# An antibody Fv at the helical face of urease subunit gamma

A glutamine on a helix of urease subunit gamma, able both to donate and to accept hydrogen bonds, faced the second light-chain loop of the starting antibody Fv. The site also offered a largely nonpolar patch and a group of acidic side chains.

Target sequence: MQLTPREVEKLMVYTLADVALKRKQRGVKLNYPEAVSIITVTAMEGARDGKTVEEVMNEARSVLTRDDVMDGVVELIPNVQVEAIFTDGSRLVTVHDPIQ

Starting Fv: VH: EVQLVQSGAEVKKPGSSVKVSCKASGGTFRDYDISWVRQAPGQGLEWMGGITLDSGKTNYAQKFQGRVTITADESTSTAYMELSSLRSEDTAVYYCARKNRKKPRYGNGFDSWGQGTLVTVSS VL: NFMLTQPHSVSESPGKTVTISCTRSSGRIVFHTYYWYQQRPGSAPTTVIYRNDNRASGVPDRFSGSIDSSSNSASLTISGLKTEDEADYYCQSFDNLLKQTVFGGGTKLTVL

Folding the sequences together gives this model.
Amino acid sequence: MQLTPREVEKLMVYTLADVALKRKQRGVKLNYPEAVSIITVTAMEGARDGKTVEEVMNEARSVLTRDDVMDGVVELIPNVQVEAIFTDGSRLVTVHDPIQ
Amino acid sequence: EVQLVQSGAEVKKPGSSVKVSCKASGGTFRDYDISWVRQAPGQGLEWMGGITLDSGKTNYAQKFQGRVTITADESTSTAYMELSSLRSEDTAVYYCARKNRKKPRYGNGFDSWGQGTLVTVSS
Amino acid sequence: NFMLTQPHSVSESPGKTVTISCTRSSGRIVFHTYYWYQQRPGSAPTTVIYRNDNRASGVPDRFSGSIDSSSNSASLTISGLKTEDEADYYCQSFDNLLKQTVFGGGTKLTVL
């Protein structure tokens, strides 16, 4: 079965998040795309796990701290918008202030 | 090399307060966070709260909110934990533990522990 | 908010391998970081593993840490078990929203 262009884009985000998680584990501070990828994948996986929109938003805000990212990255991410697949359909979720 | 040295054991009556000290040696005091962790006899580790030595900002576990006060004195490189309205259930060993915020090799883990302070609450 | 669940006790013979589990109650294990502490009787805890799988200075190679997505758990593995390894072991993570440390309940390791 071939993947749609949209499915290919999602795989790229998952791949970047996997690399970013390994870097975070080594203590390497994350850049902007790396931080966004982790937040995005957390939300997408929460929705696929059957969590509510509120649970997904809360979980996505719980995975990075300011110390996990390079200086200036927090200020570049006031929110992250994620198209996530919930049990009752796709929704656009906005994760506000995902890094505190 | 960093050492955390705590004050000696205390025996207290119910309803009183106890203040335990934790003197840090080595390194720059402001570079660290200090947490307080207690362990009742035969029980596990229980995080009580912590202080960011740079800012003086404190954070307390909900269970201890309103009874615990954590302070620090940079001039003596000493952190303090005061627990009020003591009950027999507060009998425990109280540890201080350190995180390095400036060189966060361990991230949100502790790189040093004090030797512990036994606080016994009895009539 | 989440809990870390450990078995109350484990035992194994000298020379064998033991694994102590630490199961996270909510949130996916891979998105968070885990630490392990050893506490011998009458002593303060000491750090064994930091950042999931890194040994603290002076910790023997026979101690290792890992995480597993399928069980949603972190693990401490001790191979070539020695009587000196008899201790309590605690896992720990951090709640990024509350800015608070969370300990597991602890596991007593007995070396028979």
């Amino acid at each position: 079965m071939q993947l749609t262009p949209r499915e290919v884009e999602k795989l790229m985000v998952y791949t970047l998040a996997d690399v970013a998680l390994k870097r975070k584990q080594r203590g390497v501070k994350l850049n902007y795309p790396e931080a966004v990828s982790i937040i995005t994948v957390t939300a997408m996986e929460g929705a696929r796990d059957g969590k509510t929109v509120e649970e997904v938003m809360n979980e996505a805000r719980s995975v990075l701290t300011r110390d996990d990212v390079m200086d200036g990255v927090v200020e570049l991410i006031p929110n992250v918008q994620v198209e996530a697949i919930f049990t009752d359909g796709s929704r656009l979720v906005t994760v506000h202030d995902p890094i505190q | 090399e960093v050492q955390l040295v705590q004050s000696g054991a205390e025996v207290k009556k119910p309803g009183s307060s106890v203040k335990v000290s934790c003197k840090a040696s080595g390194g720059t005091f402001r570079d660290y966070d200090i947490s307080w962790v207690r362990q009742a006899p035969g029980q596990g580790l229980e995080w009580m709260g912590g202080i960011t030595l740079d800012s003086g900002k404190t954070n307390y576990a909900q269970k201890f909110q309103g009874r615990v006060t954590i302070t620090a004195d940079e001039s003596t490189s000493t952190a303090y934990m005061e627990l009020s309205s003591l009950r027999s259930e507060d009998t425990a060993v109280y540890y201080c533990a350190r995180k390095n915020r400036k060189k966060p090799r361990y991230g949100n883990g502790f790189d040093s522990w004090g030797q512990g302070t036994l606080v016994t609450v009895s009539s | 908010n989440f809990m870390l669940t450990q078995p109350h006790s484990v035992s194994e013979s000298p020379g064998k391998t033991v694994t102590i589990s630490c199961t996270r109650s909510s949130g996916r294990i891979v998105f968070h970081t885990y630490y392990w502490y050893q506490q011998r009787p009458g002593s303060a805890p000491t750090t064994v593993i930091y950042r999931n799988d890194n040994r603290a200075s002076g910790v023997p190679d026979r101690f290792s840490g890992s995480i597993d997505s399928s069980s949603n758990s972190a693990s401490l593995t001790i191979s070539g078990l020695k009587t000196e390894d008899e201790a309590d072991y605690y896992c720990q993570s951090f709640d990024n929203l509350l800015k608070q440390t969370v300990f597991g309940g602890g596991t007593k390791l007995t070396v028979l």

Every structure and every effect on binding described here came from computation rather than experiment. Numbering is sequential along each chain, not by an antibody scheme. Each variant was made from, and compared with, the best design so far, called the template.

## The light-chain loops and neighbouring CDR-H3

Light-chain N52Y replaced a CDR-L2 asparagine that rested against target Q25. It was predicted to strengthen binding and became the template. The tyrosine only grazed Q25, so the gain may have arisen elsewhere: light-chain L97 met target Q100, and the light-chain F31 backbone replaced light-chain T33 in hydrogen bonding to target K24.

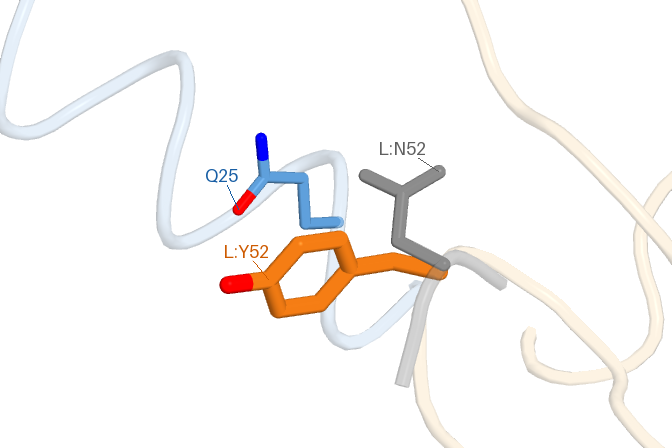
Light-chain N52Y beside target Q25, with the old side chain gray, the new one orange and target residues blue. In every panel, a dashed line is a polar contact in that particular model; some don't hold up in repeat predictions, and the text doesn't count them.

Light-chain F31I changed the CDR-L1 ring that lay against target L21, V41, T42 and V63. The predicted loss was large, and the template stayed. The variant could not be placed reliably; isoleucine, which branches close to the backbone, may have fitted this patch poorly.

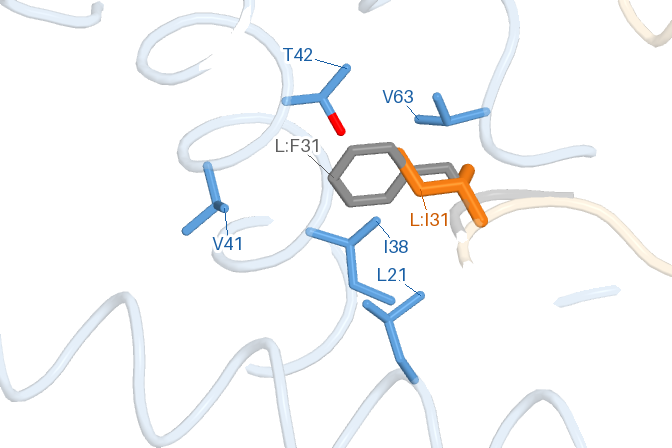
Light-chain F31I with target L21, I38, V41, T42 and V63.

Heavy-chain R105E + light-chain N54Q + N96W altered two peripheral residues, near target R26/G27 and Q25 respectively, and an asparagine that hydrogen bonded to the target S62 backbone and touched target T65. The modelled interface deteriorated sharply, and the set was dropped. No dependable pose emerged. Replacing a small polar contact with bulky tryptophan was a plausible cause, though not an isolated one.

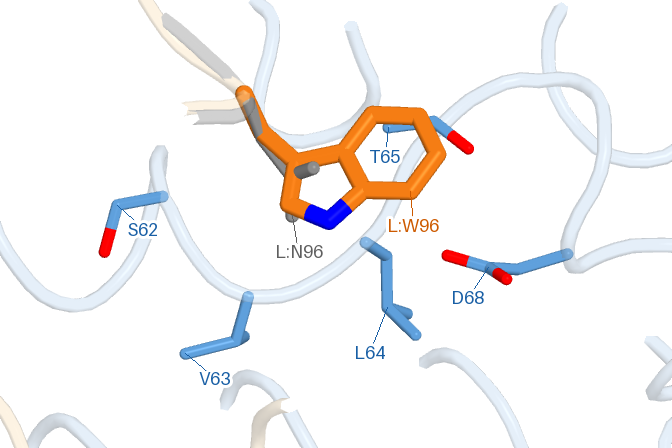
Light-chain N96W, laid onto the template's pose, near target S62, T65 and D68.

Heavy-chain P104R + light-chain F94R replaced a proline that skimmed target G27 and K29 and a phenylalanine without lasting target contact. The pair was predicted to be beneficial and was carried forward. Heavy-chain R104 hydrogen bonded to the backbones of target G27 and D67, despite lying against the like-charged K29, while light-chain R94 just reached target T65. The new bonds may have helped, but either mutation could have contributed.

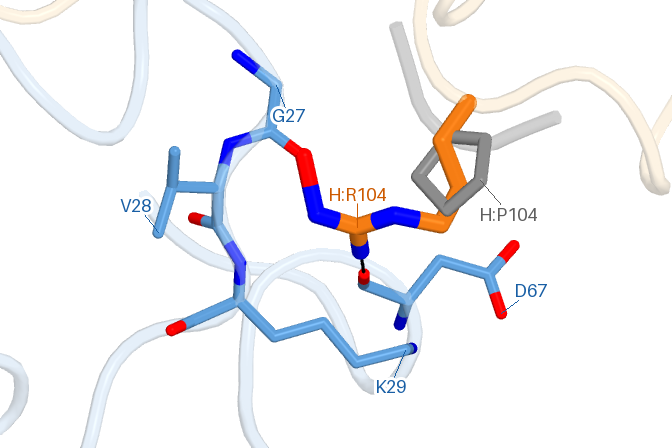
Heavy-chain P104R with target G27, V28, K29 and D67.

In light-chain V30Y + R51E + Y52N, the valine had brushed target L21, the arginine had hydrogen bonded to the target K24 backbone, and the tyrosine had leaned on target Q25. Binding was predicted to weaken, so the template stood. Light-chain Y30 gained a hydrogen bond to target D18, while light-chain E51 lost the K24 bond and bonded to Q25 through its own backbone. Glutamate's side chain cannot donate to a carbonyl as arginine's does, which may have mattered.

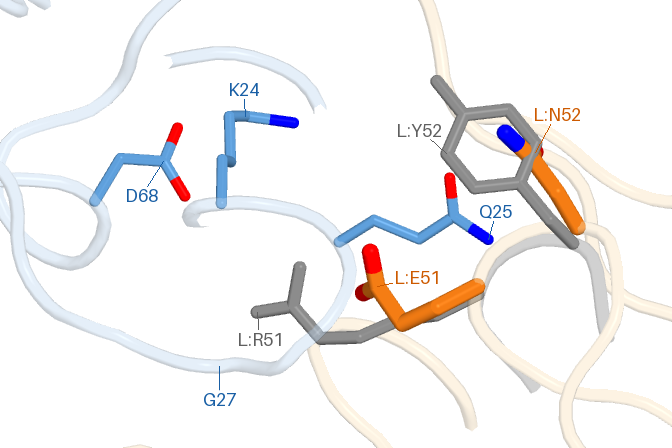
Light-chain R51E + Y52N with target K24, Q25, G27 and D68.

## The rim of the interface

Light-chain D95N removed a charge from a CDR-L3 position with no persistent target contact. It was predicted to be neutral and was not kept. The asparagine also stayed clear of the target, probably explaining the indifference.

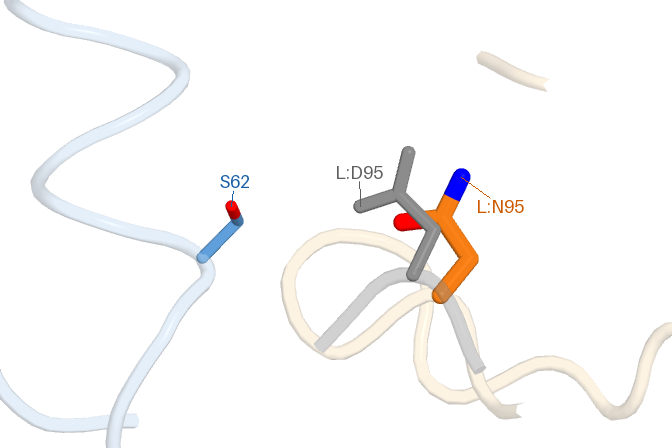
Light-chain D95N near target S62.

Light-chain N54S shortened a side chain that only brushed target Q25. The modelled interface was about as good as before, and the template remained. Serine lost that touch, which had apparently contributed little.

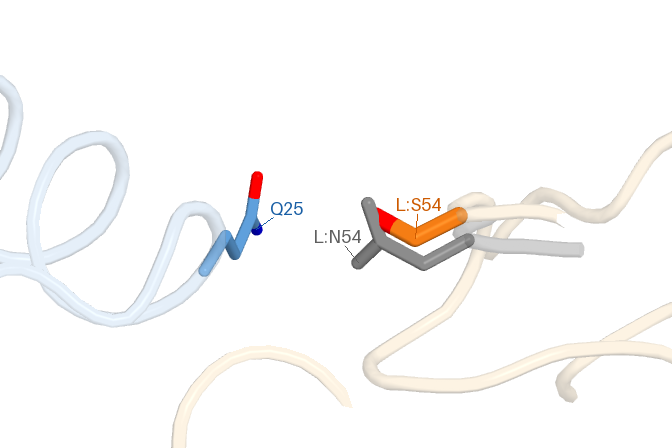
Light-chain N54S near target Q25.

Light-chain K99L replaced a lysine in marginal contact with target Q100. A predicted loss followed, and lysine stayed. Leucine touched Q100 just as lightly, so the contacts did not explain the result.

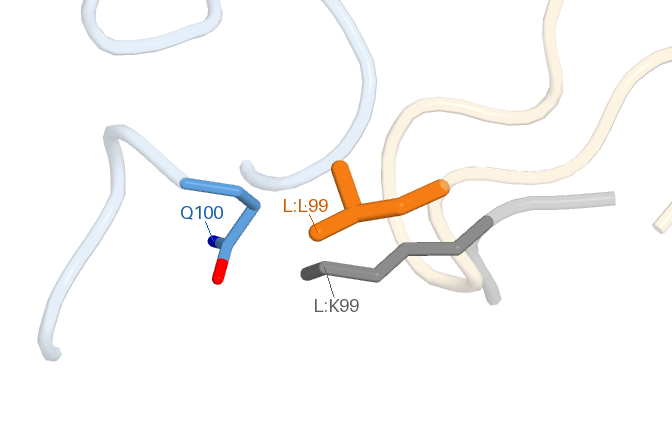
Light-chain K99L near target Q100.

## CDR-L1 and the nonpolar patch

Light-chain F31L exchanged the ring on target L21, V41, T42 and V63 for an aliphatic side chain. Predicted binding was essentially unchanged, and phenylalanine was retained. Leucine kept L21, T42 and V63 and made a backbone hydrogen bond to target K24. Set beside isoleucine, this suggested that shape mattered more than aromaticity.

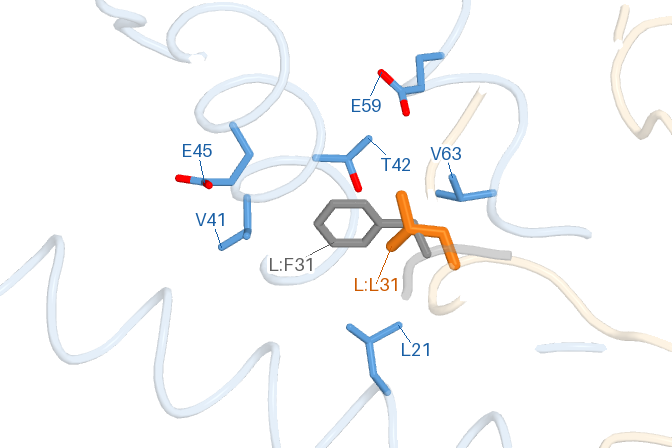
Light-chain F31L with target L21, V41, T42 and V63.

Light-chain G27E added a side chain where glycine had lightly met target K51 and E59. It was predicted to be deleterious and was discarded. The glutamate hydrogen bonded to target S62 but pressed against E59, and repulsion between the acids probably outweighed the bond.

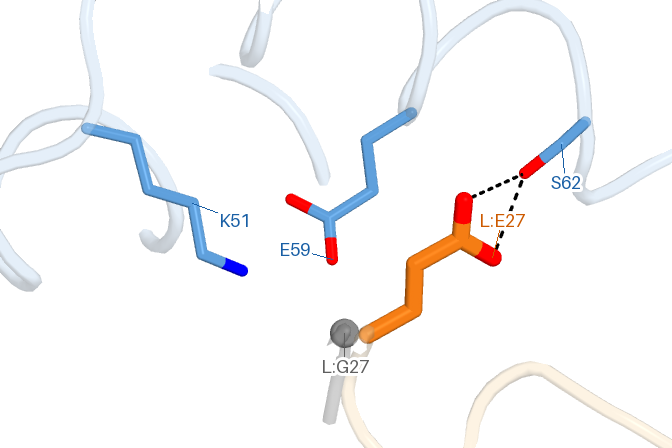
Light-chain G27E with target K51, E59 and S62.

## Around target Q25

Light-chain Y52N, now alone, restored asparagine where tyrosine rested on target Q25. The modelled interface improved, giving a new template. The asparagine hydrogen bonded to Q25, light-chain R51 shifted to the backbones of target Q25 and R26, and heavy-chain R104 formed a salt bridge with target D68. Since the opposite swap had also brought a predicted gain, the preference seemingly depended on the arginines introduced in between.

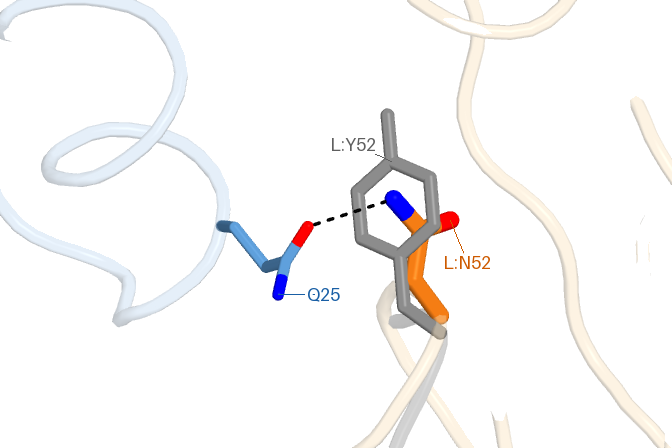
Light-chain Y52N beside target Q25.

Heavy-chain T52I + R104P + light-chain D53I changed a threonine without stable target contact, the arginine engaging target D67 and D68, and an aspartate hydrogen bonded to target Q25. The combination was predicted to strengthen binding and became the template. Neither heavy-chain position now held a contact, and light-chain I53 lay against Q25 without the bond. Relief of repulsion near target K29, or a lower cost of shedding water at light-chain position 53, might have offset the lost bonds.

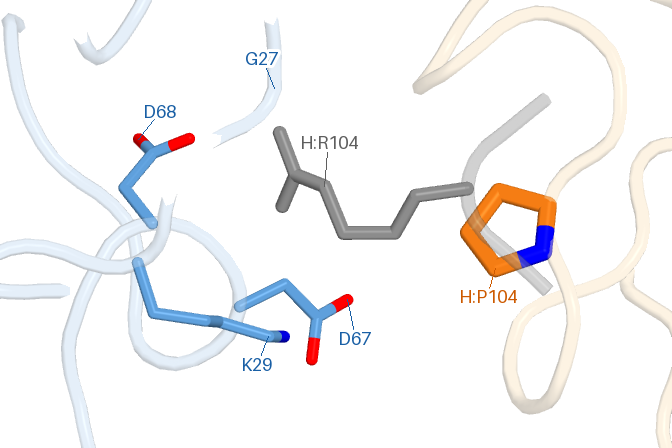
Heavy-chain R104P with target G27, K29, D67 and D68.

## The acidic group and its nonpolar neighbours

Light-chain R28Y + F31I + R51L replaced, respectively, salt bridges to target E45 and D49, ring packing on target L21, V41, T42 and E45, and a hydrogen bond to the target Q25 backbone. The variant was predicted to be strongly deleterious and was set aside. Tyrosine hydrogen bonded to target D49 and K51, isoleucine touched only target T42 and V63, and leucine merely rested on Q25. Lost charge pairing and poorer packing were both plausible causes.

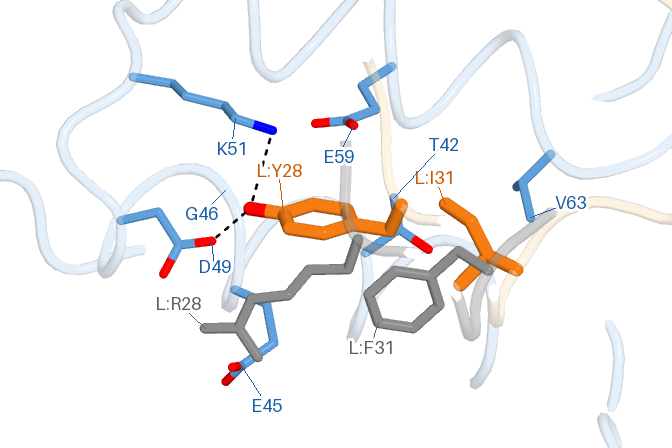
Light-chain R28Y + F31I with target T42, E45, D49, K51, E59 and V63.

Light-chain F31L + N52G altered the same ring and the asparagine bonded to target Q25. The modelled interface deteriorated, leaving the template in place. Leucine held target L21 and T42, while glycine lost Q25. Because F31L alone had been neutral, suspicion fell on glycine, although the template had since changed.

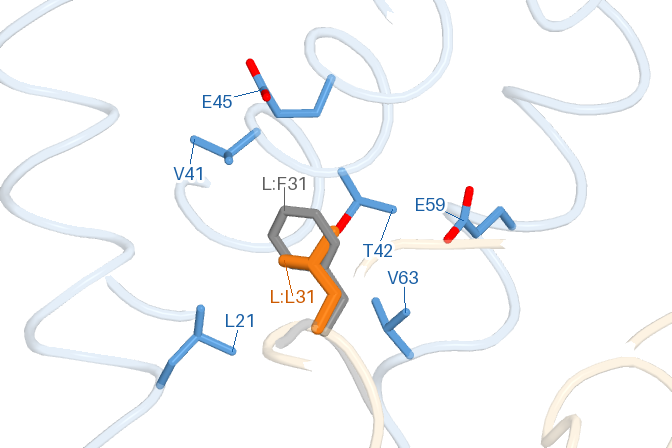
Light-chain F31L with target L21, V41, T42 and E45.

Heavy-chain R101D + light-chain R28S + D95G changed an arginine no longer paired with target D67, the arginine bridging target E45 and D49, and an aspartate grazing target S62. Binding was predicted to weaken greatly, and none was kept. The complex could not be modelled with confidence, but removing positive charge opposite an acidic surface was a likely contributor.

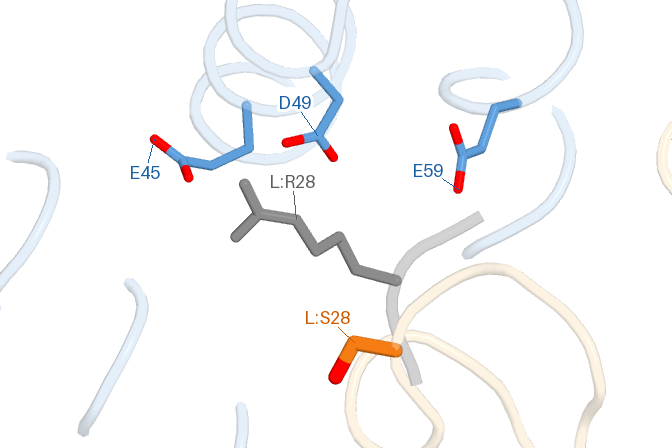
Light-chain R28S with target E45, D49 and E59.

Light-chain S26T + G27K + F31Y modified two residues that skimmed target K51 and added a hydroxyl to the ring on the nonpolar patch. A large predicted loss ruled the set out. With no reliable pose, the cause stayed uncertain; a buried hydroxyl or lost glycine flexibility could have been responsible.

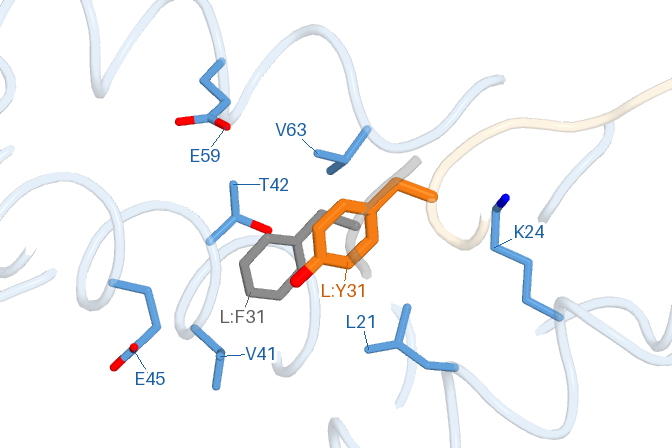
Light-chain F31Y with target L21, V41, T42 and E45.

Light-chain F31W + K99L enlarged that ring and replaced the lysine bordering target Q100. The pair was predicted to be deleterious, and the template held. Tryptophan additionally reached target E59 and V63, but light-chain H32 lost its hydrogen bond to E59. K99L had already produced a predicted loss alone, so tryptophan's own effect remained unresolved.

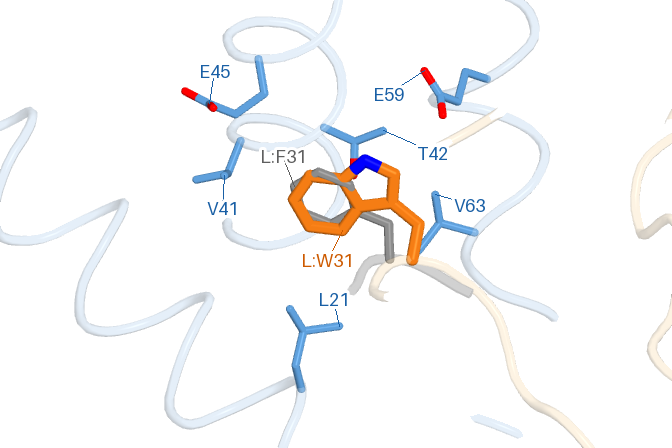
Light-chain F31W with target L21, V41, T42, E45, E59 and V63.

## The interface as a whole

The best design differed from the start by heavy-chain T52I + light-chain D53I + F94R, none of which was tested alone. It was predicted to bind far better than the start, with a confidently modelled interface.

Best Fv: VH: EVQLVQSGAEVKKPGSSVKVSCKASGGTFRDYDISWVRQAPGQGLEWMGGIILDSGKTNYAQKFQGRVTITADESTSTAYMELSSLRSEDTAVYYCARKNRKKPRYGNGFDSWGQGTLVTVSS VL: NFMLTQPHSVSESPGKTVTISCTRSSGRIVFHTYYWYQQRPGSAPTTVIYRNINRASGVPDRFSGSIDSSSNSASLTISGLKTEDEADYYCQSRDNLLKQTVFGGGTKLTVL

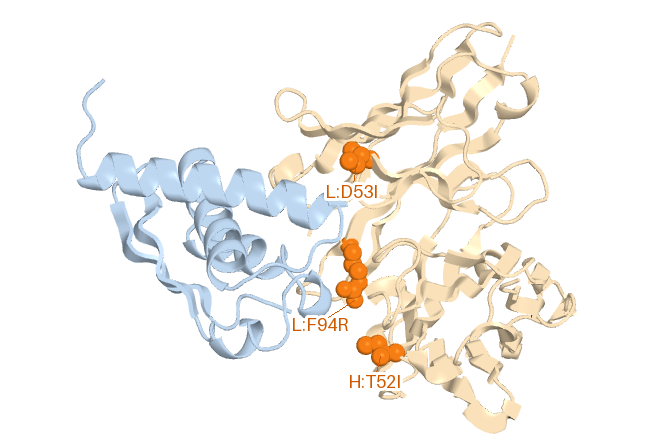
The whole final complex, with the target pale blue, the binder pale orange and side chains that differ from the start as orange spheres.

For this target, the predictions favored an interface carried by the light chain. In CDR-L1, that meant a positive R28 against target E45 and D49, phenylalanine at position 31 on the nonpolar patch (leucine was tolerated), and polar H32 and T33 bonding to target E59 and K24. In CDR-L2, hydrogen-bonding R51, N52 and N54 surrounded target Q25, with nonpolar light-chain I53 alongside. In CDR-L3, a compact N96 bonded to the target S62 backbone, and light-chain L97 covered target N58, R61 and S62.

The predictions disfavored isoleucine at light-chain position 31, glutamate at light-chain position 27 and leucine at light-chain position 99. Less certainly, because the mutations came in combinations, they also argued against giving up light-chain R28, R51 or N96, or removing the side chain at light-chain position 52.